Student: The target is a DUF6285 domain-containing protein from Actinomycetota, with this sequence: MTLRPRPTAAELVEAVGEFLERDVVGREELPGRVSFHARVAVNVLGMVERELTLGPELEAAERTRLCELLGHDGEADALTAELARAVRDGSLDERRDEVTAVVRESVRAKLLVANPRYVEA

The starting design is a 64-residue minibinder: MTKEEVEEVLEKFVKGDDSPETIKKLKEAPPYIFEIYLEVALRNRLSFLEILSQVSYLAFILQN

Predicted starting complex, target first:
Amino acid sequence: MTLRPRPTAAELVEAVGEFLERDVVGREELPGRVSFHARVAVNVLGMVERELTLGPELEAAERTRLCELLGHDGEADALTAELARAVRDGSLDERRDEVTAVVRESVRAKLLVANPRYVEA
Amino acid sequence: MTKEEVEEVLEKFVKGDDSPETIKKLKEAPPYIFEIYLEVALRNRLSFLEILSQVSYLAFILQN
Repeated sequence: MTLRPRPTAAELVEAVGEFLERDVVGREELPGRVSFHARVAVNVLGMVERELTLGPELEAAERTRLCELLGHDGEADALTAELARAVRDGSLDERRDEVTAVVRESVRAKLLVANPRYVEA
Repeated sequence: MTKEEVEEVLEKFVKGDDSPETIKKLKEAPPYIFEIYLEVALRNRLSFLEILSQVSYLAFILQN
């Protein structure tokens, strides 16, 4: 069994976010501007935490969908660029429904990290 | 907001309008805003990379 280093980066980010949310954001003596920016910081830390915990699996799933759509294997970044060029130059116009479905899934993956409340909608 | 009103605001957003007025209206949009966003983005021929970038940005705006 391989021990994971503790605390992980995700755990560290989560701890700072919890501190800000619990002990800073709601304090009455803070100016409204400072309280607002503390809330933004909590939200940003949540985004980073989800990127660290979910990102690898979401990228792998996206790569799989891109491989299936484009008909060959490759690195996620390379396949993403290929799709972008193919959509722009019109070569996938006959497969618009397939492309849209793949793009929709990639959009949902981005939302899982950035603002997950929109995924269940 | 109606679907048509959401589309109108998103047409401005995809073309780069992130003024306070546009952002205010986007925050009033219904939960299905991202489905409408995808329709608008594809209609305006945004690239895959542009779509992913704008989705991340819009999701950040709507959280704050």

How does it sit on the target?

Tutor: Every structure and outcome here comes from prediction, and none from a binding measurement. The binder mainly uses its third and fourth helices. From the third, I33 and F34 rest against target Y118, while L38 and L42 meet target R104 and T100. Along the fourth, F48, I51, L52 and V55 cover a largely helical surface that includes target L83, V103, V107 and L111. The binder's tail reaches target V40 and N43.

Student: What does the replacement E35K do?

Tutor: The modelled interface is essentially unchanged. Binder E35, in the third helix, forms a salt bridge with target R104, whereas lysine finds no lasting partner. That bridge seems dispensable. The starting design remains our template, the best design so far.

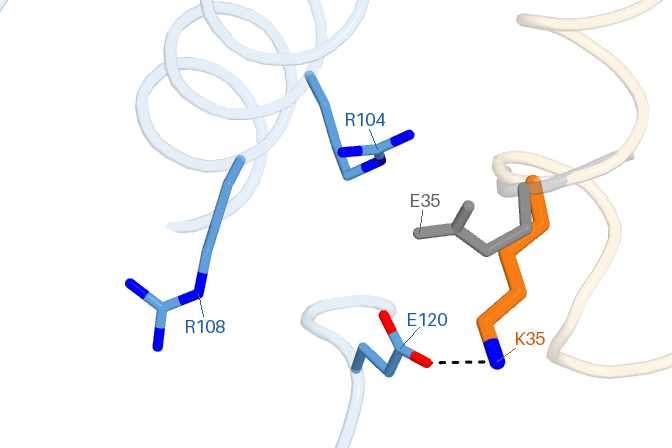
E35K is shown near target R104, R108 and E120, with the old side chain gray, the new one orange and target residues blue. Dashes in these pictures mark polar contacts in a single prediction; the discussion ignores those that don't recur across predictions.

Student: What about L42G, L52R and L62I together?

Tutor: This mutant is far less likely to bind, by the model. In the template, L42 touches target T100, L52 lies against target S106 and K110, and L62 meets target R117 and Y118. The mutant has no reliable placement. Arginine beside a target lysine could be unfavorable, but its effect cannot be separated from the others.

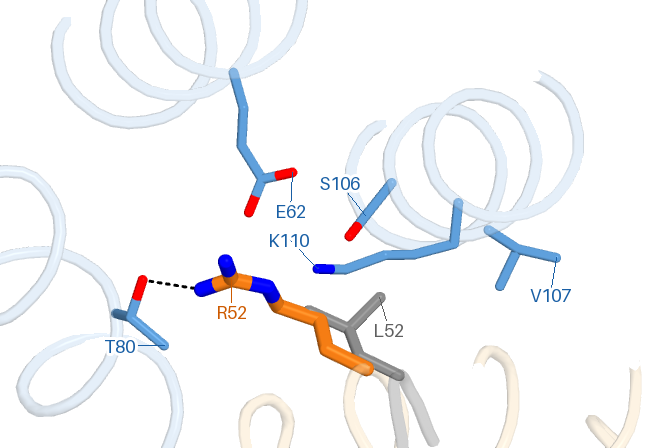
L52R is shown with target E62, T80, S106, V107 and K110.

Student: And S56E, in the fourth helix?

Tutor: The modelled interface improves. Serine only grazes target K110, while the longer, negatively charged glutamate lies against it and forms a salt bridge. Both reach and charge plausibly help. This mutant becomes the template.

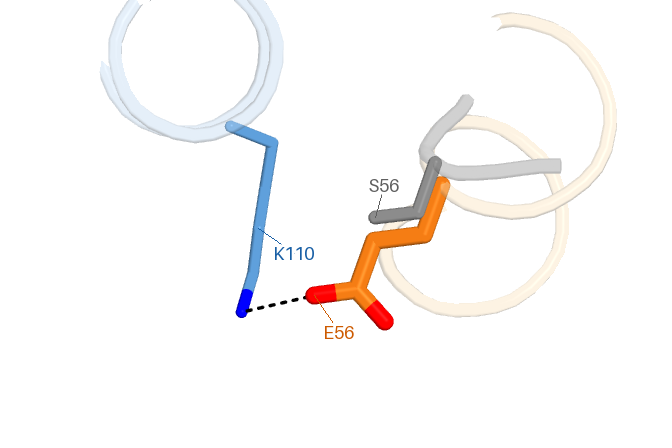
S56E is shown beside target K110.

Student: How does L38F fare?

Tutor: It is predicted to weaken binding greatly. Leucine in the third helix leans on target R104, and phenylalanine also reaches target T100 and V103. Although binder L52 gains target V107, binder L42 loses target T100 and binder F48 loses target A84. The ring may be displacing its neighbors, so we keep leucine.

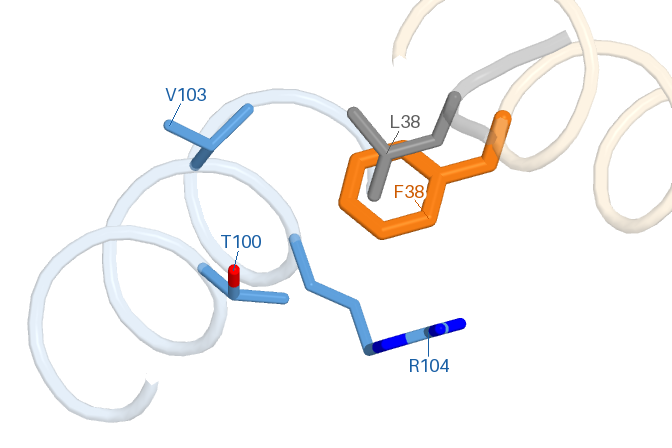
L38F is shown with target T100, V103 and R104.

Student: What happens with A59V?

Tutor: The modelled interface deteriorates sharply. Binder A59, in the fourth helix, has a backbone hydrogen bond to target N115. Valine touches target A114 instead, and binder I33, F60 and Q63 lose their packing with target Y118, M47 and N43, respectively. A branched side chain probably prevents a close approach here. Alanine stays.

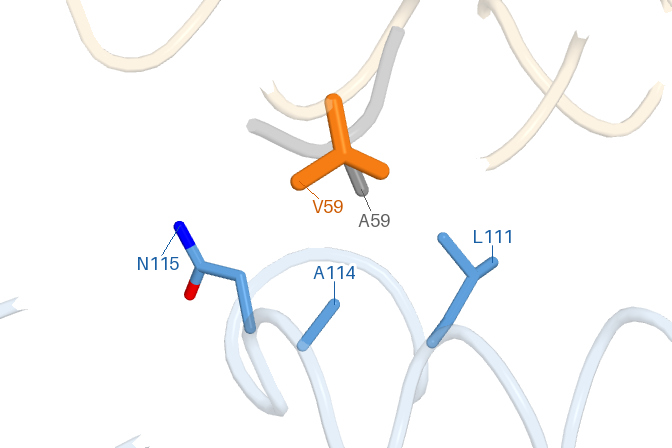
A59V is shown with target L111, A114 and N115.

Student: What about F48L, at the start of that helix?

Tutor: The mutant is more likely to bind, by the model. Phenylalanine contacts target L66, T80, L83, A84, V103 and S106, while leucine retains only T80 and V103. Further along, however, binder L52 gains target V107, binder V55 gains target K110, and binder A59 gains target A114. The smaller hydrophobic side chain may let the whole helix settle better, even though the E56 salt bridge disappears. F48L joins S56E in the template.

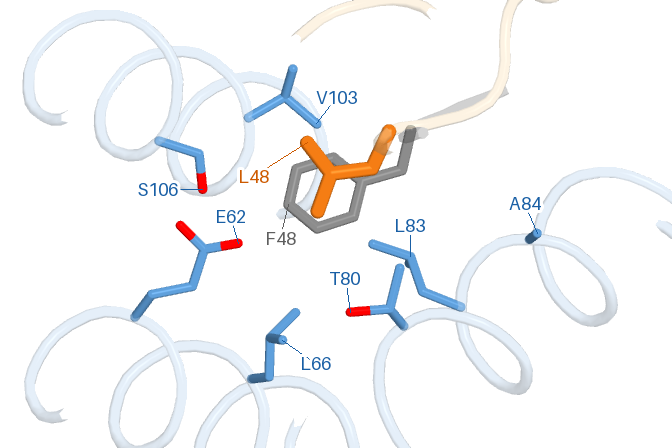
F48L is shown with target E62, L66, T80, L83, A84, V103 and S106.

Student: What does F34W do in the third helix?

Tutor: It is predicted to weaken binding. Tryptophan keeps phenylalanine's partners, target L111 and Y118. But binder I33 loses target Y118, and binder A59 loses both target A114 and its hydrogen bond to target N115. The larger ring seems to push this region apart, and the template keeps F34.

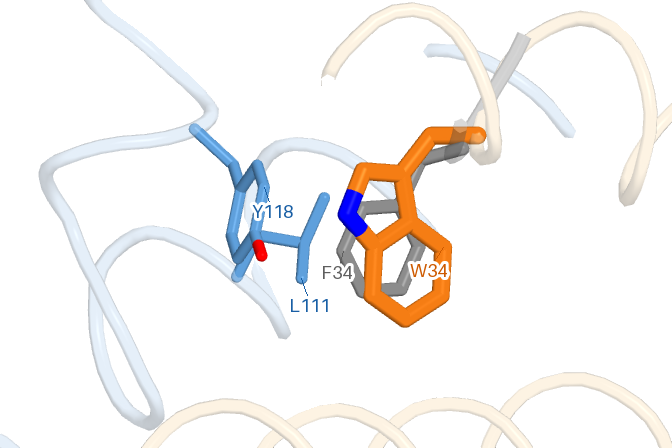
F34W is shown with target L111 and Y118.

Student: And the combination L42R, L49R and L52F?

Tutor: The modelled interface deteriorates. Binder L42 and L49 touch target T100 and T80, respectively, but neither arginine holds a contact. F52 keeps leucine's partners, target S106, V107 and K110. The E56 salt bridge returns and binder L48 gains target A84, yet binder L38, L48 and I51 lose target R104, T80 and V103, respectively. Lost packing may explain the result, though no single replacement can be blamed. None is kept.

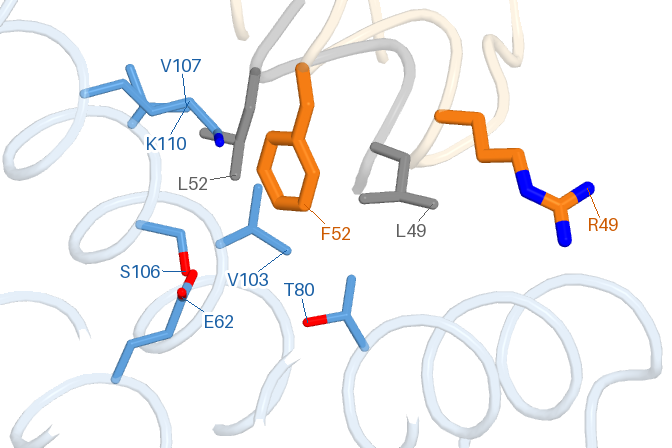
L52F and L49R are shown with target E62, T80, V103, S106, V107 and K110.

Student: How do F34I, L48R and N64L fare together?

Tutor: By the model, this mutant is much less likely to bind. I34 still meets target L111 and Y118. R48 retains target V103, hydrogen-bonds to target T80 and forms a salt bridge with target E62. L64 keeps target V40 but cannot make asparagine's hydrogen bond to target N43. Elsewhere, binder L38 loses target R104 and binder V55 loses target K110. The new polar contacts apparently fail to compensate, and the template stands.

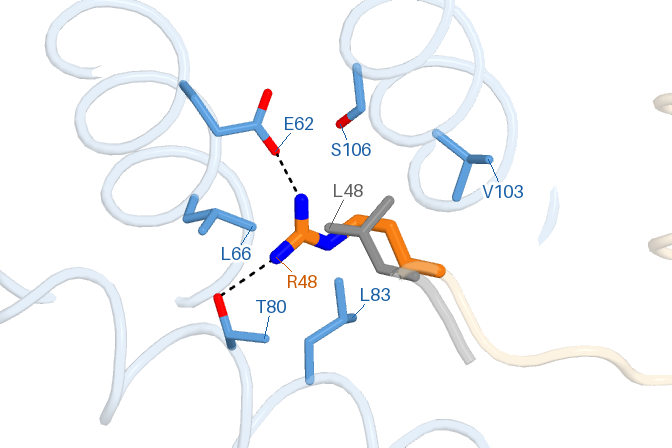
L48R is shown with target E62, L66, T80, L83, V103 and S106.

Student: What about F34P, L42M and N64A?

Tutor: Together they are predicted to weaken binding severely. The original residues meet target L111 and Y118, T100, and V40 and N43, respectively, and the model cannot place the mutant with confidence. Proline may disturb the third helix, and alanine lacks asparagine's hydrogen-bonding side chain, but neither is tested alone. We carry nothing forward.

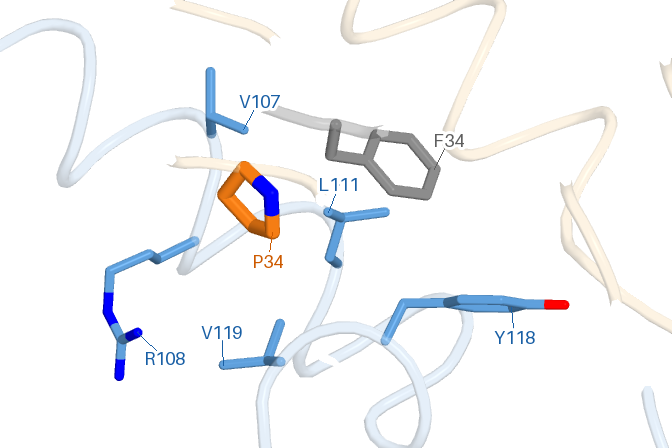
F34P is shown with target V107, R108, L111, Y118 and V119.

Student: And P31S, in the loop before the third helix?

Tutor: Predicted binding stays about level. Proline and serine both just brush target Y118. Binder R45 comes near the like-charged target R96, with no evident net cost. Position 31 looks peripheral, and the template keeps proline.

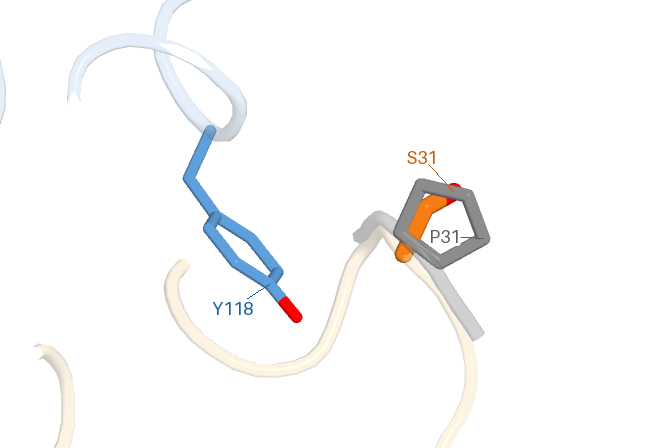
P31S is shown beside target Y118.

Student: What does Q54L do?

Tutor: The modelled interface deteriorates greatly. Neither residue at this fourth-helix position has a stable target contact, so direct contacts do not explain it. The E56 salt bridge returns, but binder L42, L49 and I51 lose target T100, T80 and V103, respectively. Perhaps the replacement alters how the binder's own helices fit together. Q54 stays.

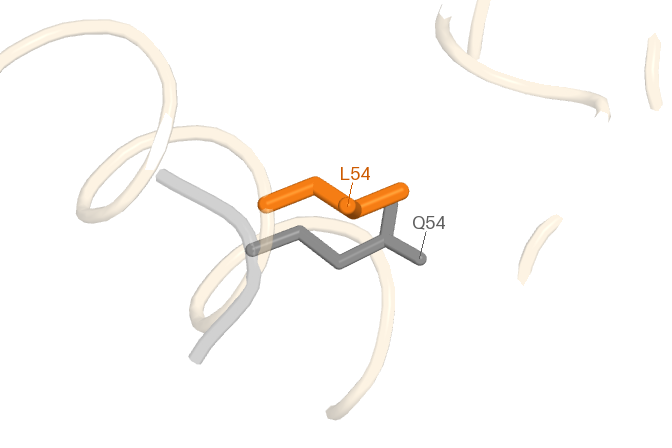
Q54L is shown with no target residue near enough to draw.

Student: What happens with F34Y, A59Y and F60L?

Tutor: The mutant is far less likely to bind, by the model, and has no dependable bound arrangement. In the template, F34 meets target L111 and Y118, A59 sits against target A114 and N115, and F60 touches target M47. Crowding by tyrosine at 59 would fit the valine result, but the other replacements may contribute. The template is unchanged.

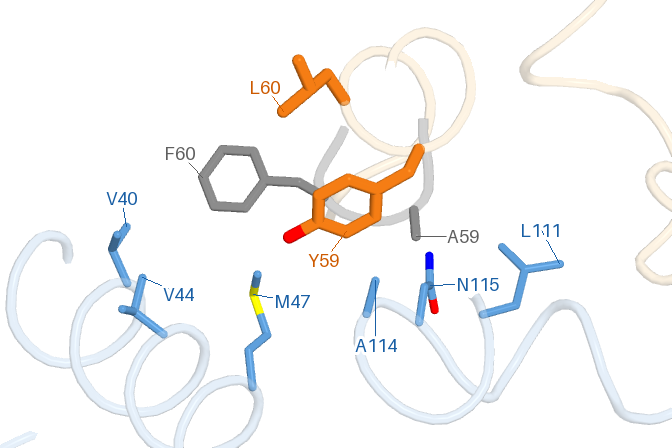
A59Y and F60L are shown with target V40, V44, M47, L111, A114 and N115.

Student: What about V6T, S47G and L49H?

Tutor: This combination is predicted to strengthen binding. Position 6, in the first helix, has no regular target contact either way. Loop position 47 skims target A84 as serine or glycine, and H49 touches target T80 more lightly than leucine does. Meanwhile, binder L48 gains target L66. The start of the fourth helix may seat better, though we cannot say which replacement is responsible. All three enter the template.

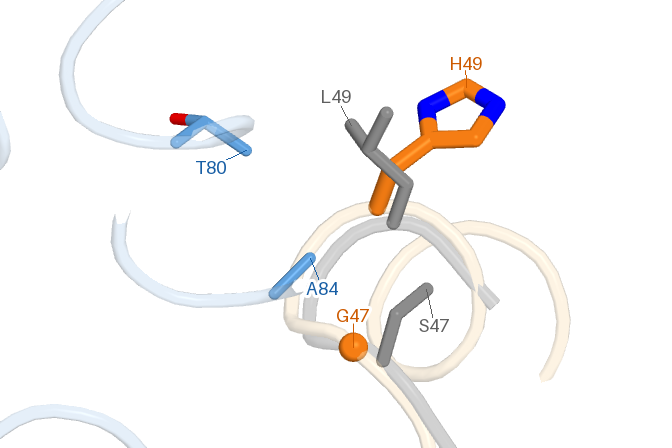
L49H and S47G are shown with target T80 and A84.

Student: How does L38F fare in this template?

Tutor: Again the modelled interface deteriorates sharply. Leucine meets target V103 and R104, and phenylalanine adds target T100 and V107. Binder L42 once more loses target T100, and binder L48 loses target L66. The same outcome in two backgrounds suggests that the ring is too bulky here. Leucine stays.

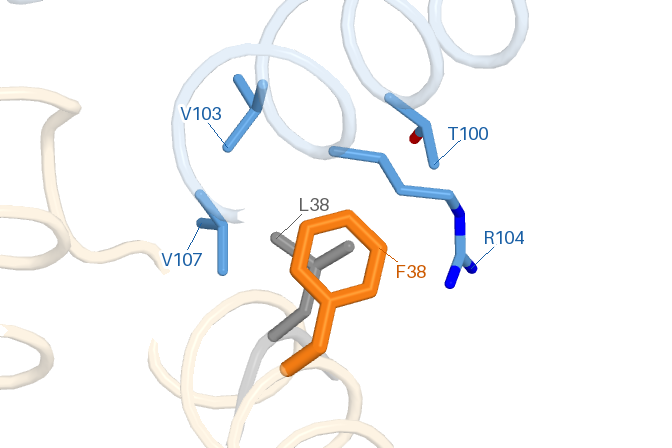
L38F is shown with target T100, V103, R104 and V107.

Student: And L48H?

Tutor: It makes the design less likely to bind, by the model. Histidine keeps target T80, adds target L83 and hydrogen-bonds to target E62, but gives up leucine's contacts with target L66 and V103. A polar bond seems a poor trade for that hydrophobic fit, so L48 remains.

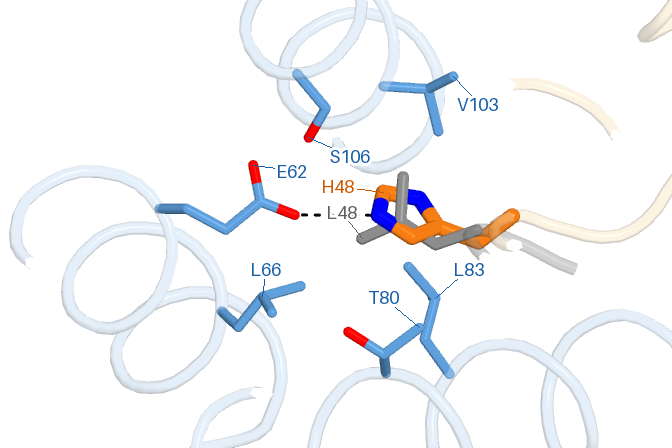
L48H is shown with target E62, L66, T80, L83, V103 and S106.

Student: What does H49T do?

Tutor: The modelled interface is about as good as before. Both side chains only graze target T80, and binder L48 loses target V103 without a clear penalty. Histidine itself seems unnecessary here, but the template keeps it.

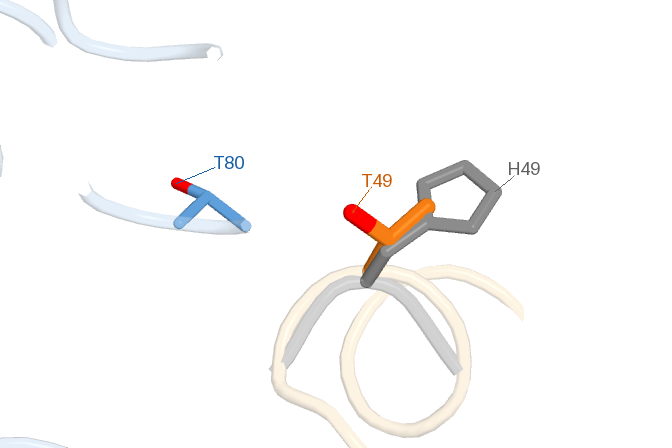
H49T is shown beside target T80.

Student: Which design is best overall?

Tutor: The one carrying V6T, S47G, F48L, L49H and S56E. Its modelled interface is confidently predicted and greatly improved over the start. Its sequence is: MTKEETEEVLEKFVKGDDSPETIKKLKEAPPYIFEIYLEVALRNRLGLHEILSQVEYLAFILQN

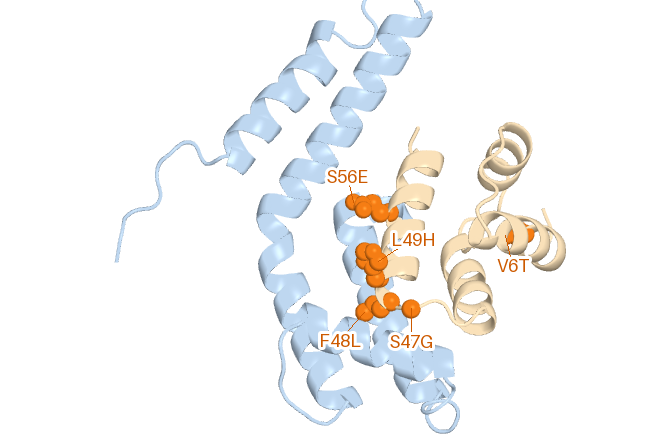
The final complex is shown with the target pale blue, the binder pale orange and side chains that differ from the start as orange spheres.

Student: So what does this target want from a binder?

Tutor: The predictions favor closely fitting hydrophobic side chains along two helices. On the binder's third helix, that means phenylalanine at 34 against target L111 and Y118, and leucine at 38 against target V103 and R104, with L42 still reaching target T100. On the fourth, leucine at 48 suits target L66, T80 and V103 better than phenylalanine or histidine. Binder I51, L52 and V55 continue that surface across target V103, V107 and L111, though none is tested alone.

They also favor glutamate at 56 beside target K110, a small alanine at 59 by target A114 and N115, and glutamine at 54 despite its lack of target contact. Binder positions 31, 35 and 49 tolerate the single replacements tried. The model argues against extra bulk at binder positions 34, 38 and 59, and against trading hydrophobic fit for polar bonds. A new contact or salt bridge is no sign of a better predicted interface if neighboring residues lose their seating.